Tuning a minibinder against TsaE

The target is the tRNA threonylcarbamoyladenosine biosynthesis protein TsaE from a Rhodobacterales bacterium.

Target sequence: MTLISEKFLFKNQNSSDVALIAQRLSKVLEIGDILLLKGPVGAGKSFFARCIINEFFKKFKIYEDIPSPSFSLIQTYDNIKPKFCHVDLYRMSFSSELEEIGLDNIYENFVTIIEWPERLGTKKPSRYIKIRFMYDKNINDERHLKINLIGIESKKIFKWLQDLKKL

Starting binder: MKEVYIEVKNLETGEIVKARPGDDREEVYELLKGPYRLEIYGPVSEEALDALEDADTDEEHKAAVDEILRQLEEAAKQ

Predicted starting complex, target first:
Amino acid sequence: MTLISEKFLFKNQNSSDVALIAQRLSKVLEIGDILLLKGPVGAGKSFFARCIINEFFKKFKIYEDIPSPSFSLIQTYDNIKPKFCHVDLYRMSFSSELEEIGLDNIYENFVTIIEWPERLGTKKPSRYIKIRFMYDKNINDERHLKINLIGIESKKIFKWLQDLKKL
Amino acid sequence: MKEVYIEVKNLETGEIVKARPGDDREEVYELLKGPYRLEIYGPVSEEALDALEDADTDEEHKAAVDEILRQLEEAAKQ
């Protein structure tokens, strides 16, 4: 069996840079794609997720605030296409809550965005895009993004990263 | 089980290095310092892949690749 693992490091990314990365990713995401967002509180994970979903809100002329799953664990967005599911595992109290969410069904039917993926345990998918946000402790509003592609064979996703390298 | 190995491509230069469990690994370690594409020909654990994904230092990258190659060697013996 062949496994593919790719790594890209984008240093010194401010909020505008992060928004651009998200905006371009939104153009290639399809149902079944899974995005894992890792990093400390305040590093930009929720901002990144909101940037992606906002591109579809704009496309579908939805002028409402984008709700956050911070307290509810999960938020679905059925009024856009593709459908999105945003999961935030930060406040998960018990692993049984993870079973009740039904992640296997979600992975099959949504574009899935997961914050705090280290809490997934056995529900971690085998194929995903992982973005780790890392603070530069000496520079405000700058972070480094490490992007790992695991098991990804999508030409669109590869092109997304190649195009980002040109910037 | 067929031949087990890894193949690492430097995504900045296009340089490609193939390594079997018994091979010299210095070129692989060097390639891991930048953006790369790693293809793994053989079974490895999720934990070994996580260690590579989470690696930040050169020593962590070396350790992660060494573990991947160790698992490939063990799989080839079965």

Every structure and outcome here is a model's prediction, untested by experiment.

1. The first trial makes Tyr36Arg and Glu39Asp in the binder's third strand. Tyr36 pairs backbones with target Lys7 and rests against it, while Glu39 grazes target Thr2, Leu3 and Ile4. Might these replacements weaken predicted binding? Yes, greatly. The model cannot place the variant reliably. Arginine may be repelled by Lys7, and aspartate generally suits strands poorly, but the effects cannot be separated.

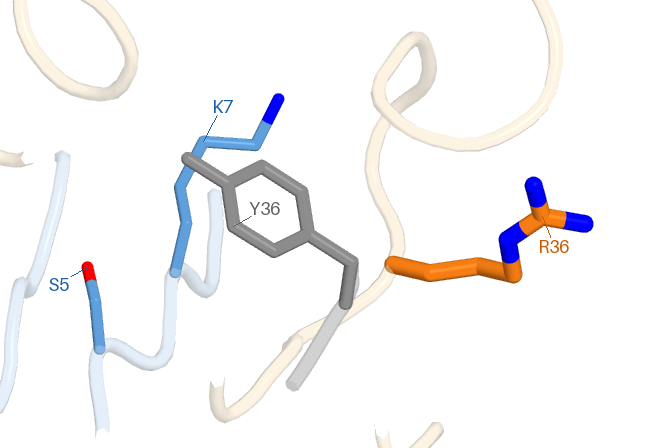
Tyr36Arg is overlaid on the earlier pose near target Ser5 and Lys7, with the old side chain gray, the new one orange and target residues blue. Each close-up shows one of several predicted models, with close polar atoms joined by dashes; the text counts only contacts that most of the models share.

2. Leu38Tyr and Ile40Val alter the same binder strand, where the old residues make backbone hydrogen bonds with target Ser5 and Leu3, respectively. Is predicted binding weaker or stronger? Much weaker. No dependable complex emerges. A bulky ring beside a shortened neighbor may unsettle the paired strands.

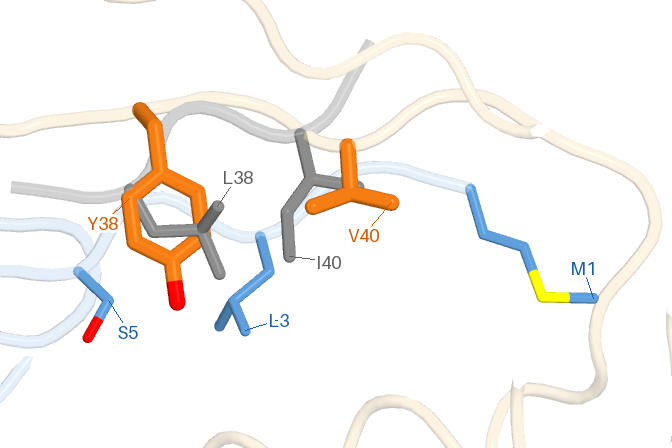
Leu38Tyr and Ile40Val appear with target Met1, Leu3 and Ser5.

3. Leu38Trp changes that partner of target Ser5 again, and Glu46Arg replaces a residue in the binder's second helix that brushes target Lys124. How would this variant fare against the running best? Likely far worse. Its placement is uncertain. Tryptophan may be too large here, and arginine may be unwelcome near a lysine.

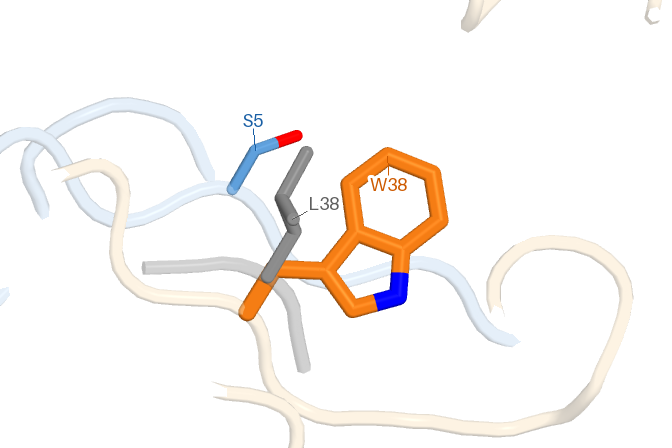
Leu38Trp is overlaid on the earlier pose beside target Ser5.

4. Tyr36Trp enlarges the ring on target Lys7. Asp54Glu lengthens a second-helix acid that forms salt bridges with target Lys38 and Lys130 and a backbone hydrogen bond to Arg132. Would binding suffer? Yes, the model predicts so. Trp36 spreads across target Ser5, Glu6 and Lys7, and Glu54 bridges to Arg132 as well as both lysines. These richer contacts do not explain the loss.

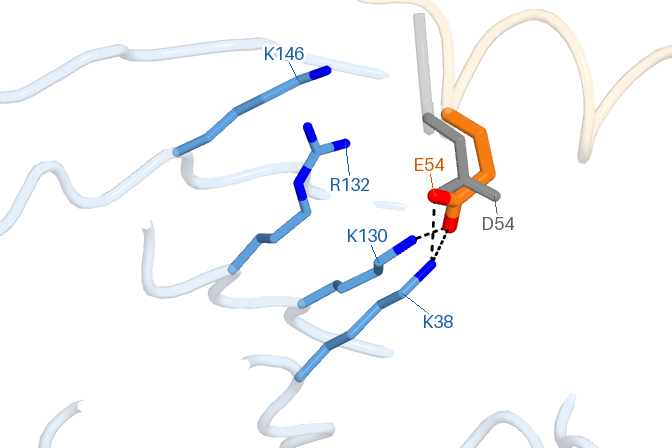
Asp54Glu appears with target Lys38, Lys130, Arg132 and Lys146.

5. Glu46Lys and Glu53Gln remove acids from the second helix. Glu46 only skims the target, but Glu53 bridges to target Lys130, hydrogen-bonds to Tyr128 and lies against Tyr128, Asn148 and Ile150. How does predicted affinity compare with the running best? It falls far short. The model settles on no clear arrangement, plausibly because this lysine-rich surface favors an acidic partner.

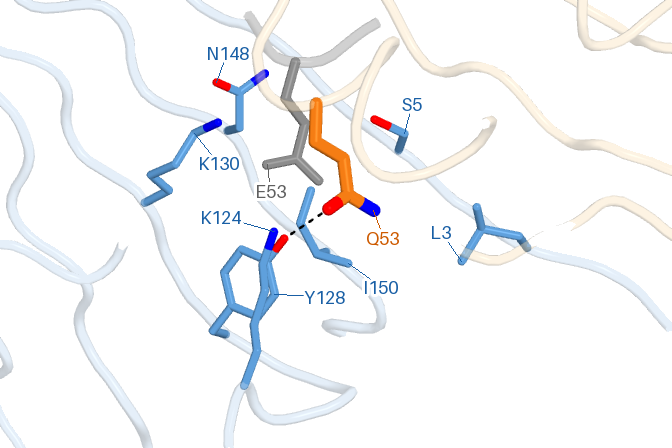
Glu53Gln appears among target residues including Tyr128, Lys130, Asn148 and Ile150.

6. Glu39Ile alone replaces the strand residue that grazes target Thr2, Leu3 and Ile4. Does it make a weaker binder in the model? No, a stronger one, and it becomes the running best. Ile39 touches those residues just as lightly, and binder Tyr41 loses its packing against target Thr2, so the contacts offer no explanation. Isoleucine, branched near the backbone, favors strands and may steady this one.

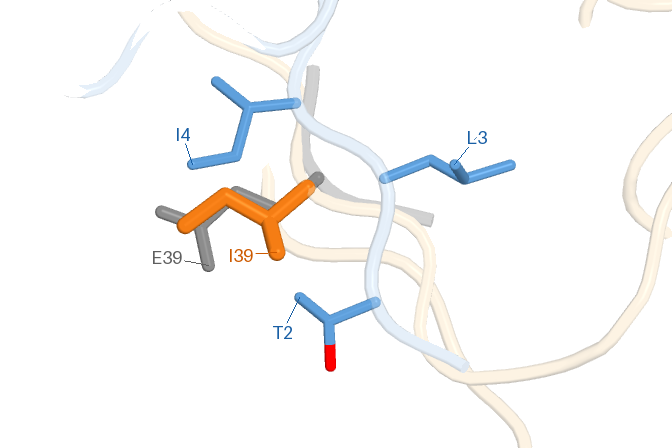
Glu39Ile appears beside target Thr2, Leu3 and Ile4.

7. Leu38Phe changes the backbone partner of target Ser5, while Asp54Arg reverses the charge that meets target Lys38 and Lys130. Is it true, as a colleague might suppose, that predicted binding is poorer? Yes, by a wide margin. No trustworthy pose results. Charge repulsion and crowding by the ring are both plausible.

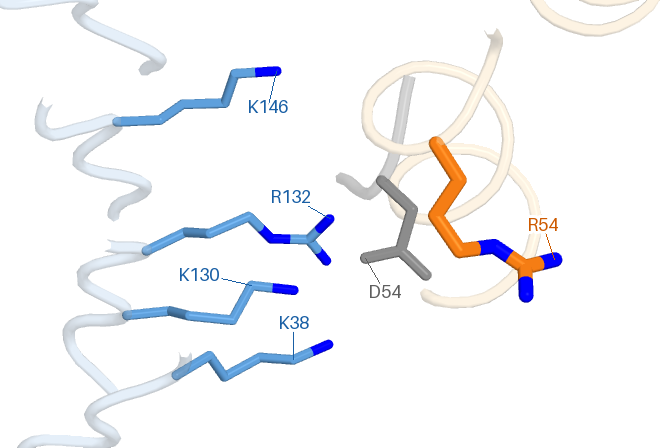
Asp54Arg appears with target Lys38, Lys130, Arg132 and Lys146.

8. Pro35Phe replaces a loop residue resting on target Phe8. Arg37Tyr replaces a strand residue that lies against target Ile4 and bridges to Glu6. Weaker or stronger? Far weaker, the model predicts. The binder finds no convincing position. Tyrosine cannot keep the salt bridge, and losing proline may loosen the loop.

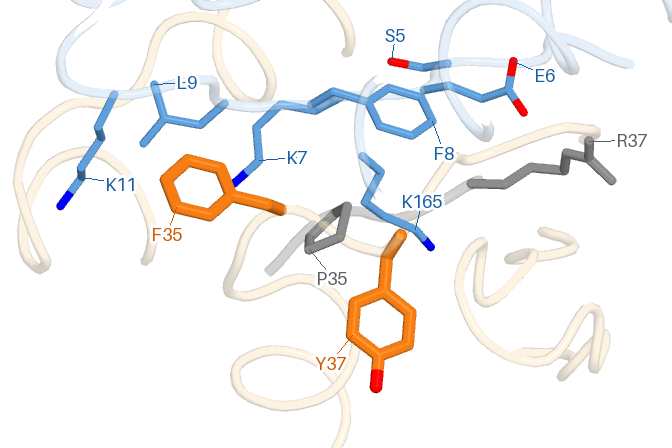
Pro35Phe and Arg37Tyr are overlaid on the earlier pose near target residues including Glu6, Phe8 and Lys165.

9. Tyr36Phe removes the hydroxyl from the ring on target Lys7. Gly42Ala adds a methyl to the loop residue whose backbone pairs with target Met1. Were the binder to carry both, how would it fare? Likely much worse. Both backbone pairings survive, but target Lys7 trades its hydrogen bond to binder Leu32 for bonds to binder Leu52 and Ala55. The hydroxyl may help position that lysine, or the loop may need glycine's flexibility.

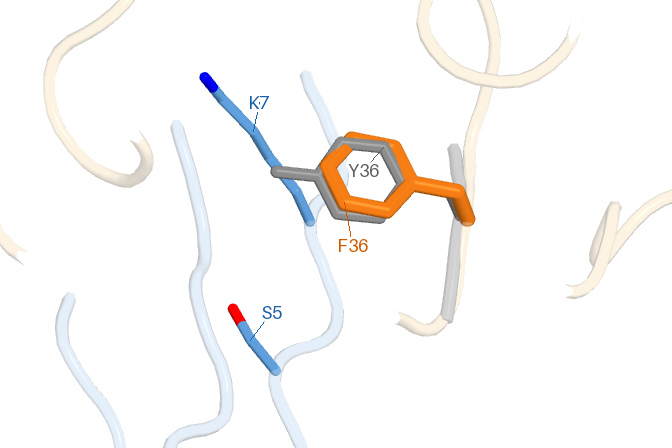
Tyr36Phe appears with target Ser5 and Lys7.

10. Tyr36His and Gly42Ile revisit those partners of target Lys7 and Met1. If they were made, would predicted binding suffer? Yes, severely. His36 keeps its contacts, but Ile42 loses the backbone bond to Met1, and binder Leu11 and Leu32 lose hydrogen bonds to the target. A branched residue may distort the strand's exit, though histidine could share the blame.

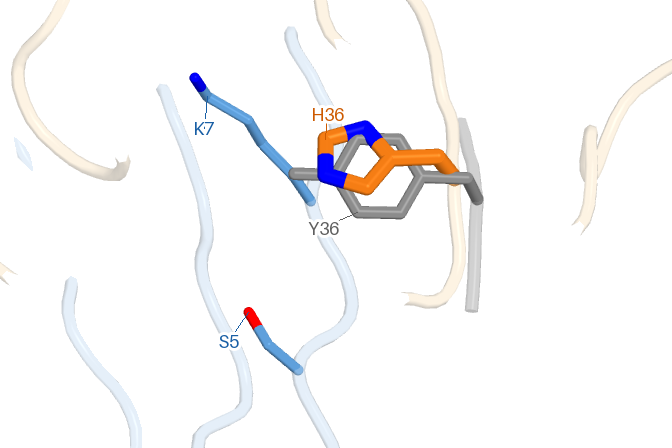
Tyr36His appears with target Ser5 and Lys7.

11. Val28Ala trims a first-helix residue with no lasting target contact, and Leu38Ile reshapes the partner of target Ser5. How does predicted affinity compare? It surpasses the running best, and both replacements are kept. Ile38 retains the backbone pairing, while binder Ile40 and Tyr41 settle against target Leu3 and Thr2. Target Lys165 exchanges a hydrogen bond with binder Leu11 for a salt bridge with binder Glu12. Isoleucine may again firm up the strand, though Ala28 could contribute.

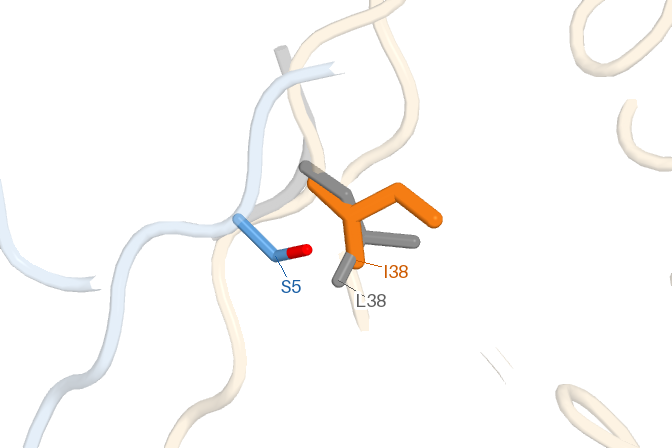
Leu38Ile appears beside target Ser5.

12. Tyr41Phe changes the strand ring lying on target Thr2, and Asp56Ser removes a loop acid bridging to target Arg132 and Lys146. Might this make a weaker binder? Yes, it is predicted to be far weaker. The model cannot dock it with confidence. Serine cannot form those salt bridges, though the missing tyrosine hydroxyl may also matter.

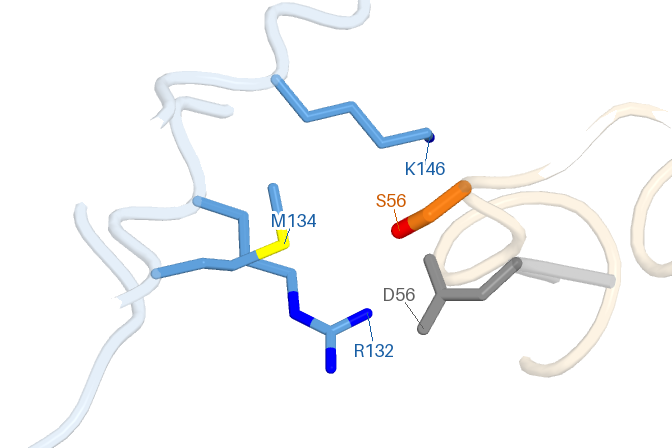
Asp56Ser appears with target Arg132, Met134 and Lys146.

13. Ile38Leu restores leucine opposite target Ser5, while Tyr41Phe again alters the ring on target Thr2. Should we share a colleague's expectation of poorer binding? Yes, the prediction is worse. Leu38 keeps the backbone bond, but Phe41 only brushes target Met1 and Thr2, and binder Ile40 no longer packs against target Leu3. Either replacement may loosen this end of the strand.

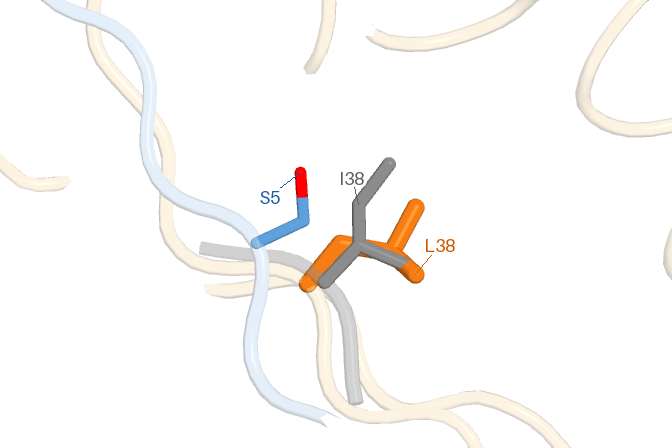
Ile38Leu appears beside target Ser5.

14. Tyr36Phe and Ile38Leu change the backbone partners of target Lys7 and Ser5. Is modelled binding weaker or stronger? Much weaker. The pairings hold, but Lys7 leaves binder Leu32 for binder Leu52 and His61. The similar shift in trial 9 suggests a role for the Tyr36 hydroxyl, although neither trial isolates it.

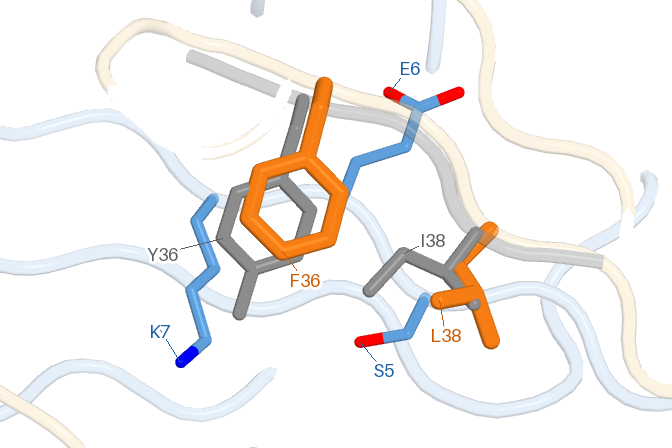
Tyr36Phe and Ile38Leu appear with target Ser5, Glu6 and Lys7.

15. Pro35Asp puts an acid where the loop rests on target Phe8, and Asp50Glu lengthens the second-helix acid bridging to target Lys124. How would this variant fare? Likely better than the running best, so both are carried forward. Asp35 stays against Phe8, hydrogen-bonds to the backbone of target Leu9 and takes over the salt bridge to target Lys165 from binder Glu12. Glu50 keeps its bridge. The loop's new bonds may outweigh contacts lost at binder Leu32 and Ile40, but either replacement could be responsible.

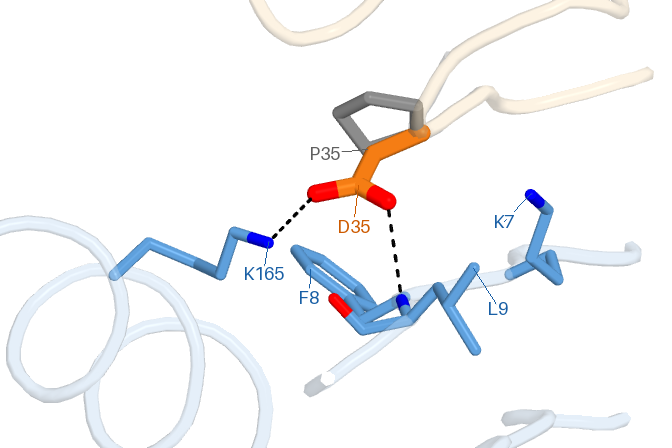
Pro35Asp appears with target Lys7, Phe8, Leu9 and Lys165.

16. Asp35Trp alone puts a large ring in place of the acid touching target Phe8, Leu9 and Lys165. Would predicted binding suffer? Yes, it would. Trp35 keeps the Leu9 hydrogen bond and lies against target Phe8, Phe10 and Lys165, but the salt bridge is gone. Charge pairing seems more valuable here than extra packing.

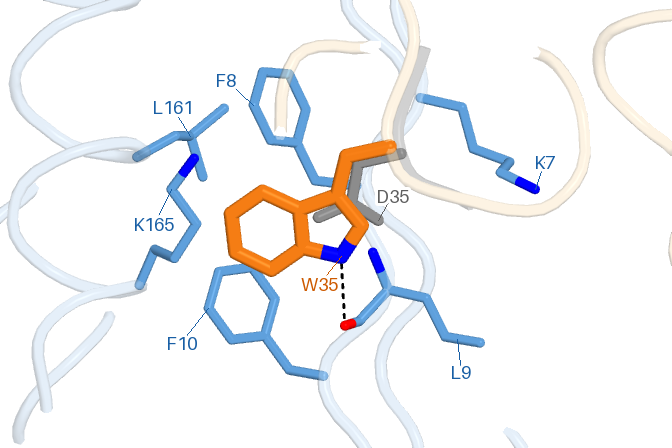
Asp35Trp appears among target residues including Phe8, Leu9, Phe10 and Lys165.

17. Asp35His replaces that same acid, and Ile39Lys changes the strand residue skimming target Thr2, Leu3 and Ile4. How does expected affinity compare with the running best? It falls far short. His35 contacts target Phe8, Leu9 and Lys165 without a salt bridge, and Lys39 leans on Ile4. Losing the acid, the strand-favoring isoleucine or both may account for the drop.

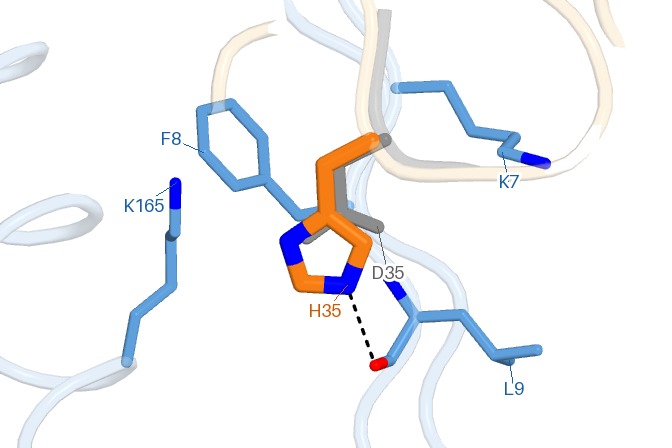
Asp35His appears with target Lys7, Phe8, Leu9 and Lys165.

The overall best comes from trial 15 and carries Val28Ala, Pro35Asp, Leu38Ile, Glu39Ile and Asp50Glu. It is predicted to be far better than the start, with a confidently modelled interface.

Final binder: MKEVYIEVKNLETGEIVKARPGDDREEAYELLKGDYRIIIYGPVSEEALEALEDADTDEEHKAAVDEILRQLEEAAKQ

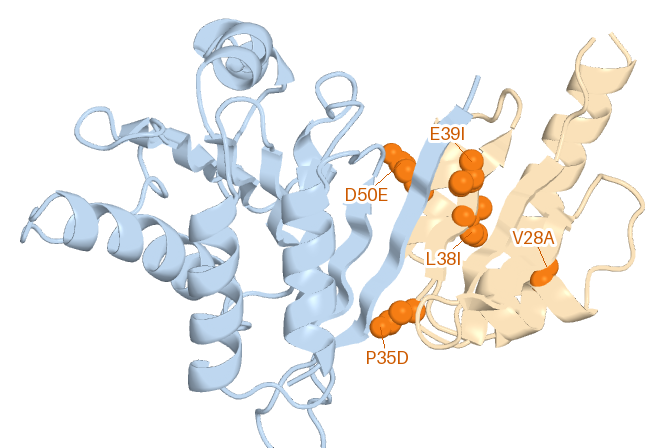
The final complex shows the target in pale blue and the binder in pale orange, with side chains that differ from the start as orange spheres.

The predictions favor a binder whose residues 36, 38, 40 and 42 pair backbones with target Lys7, Ser5, Leu3 and Met1. Along this stretch they prefer isoleucine at 39 and, on evidence from paired replacements only, isoleucine at 38 and 40, tyrosine at 36 and 41, glycine at 42, and Arg37 facing target Glu6.

They also favor binder acids opposite the target's basic residues: Asp35 with Lys165, Glu50 with Lys124, Glu53 with Lys130, Asp54 with Lys38 and Lys130, and Asp56 with Arg132 and Lys146. They disfavor variants that remove or reverse the charge at binder positions 35, 53, 54 or 56, put an aromatic ring at 38, or add a side chain at 42. Extra contacts alone do not reliably improve predicted binding.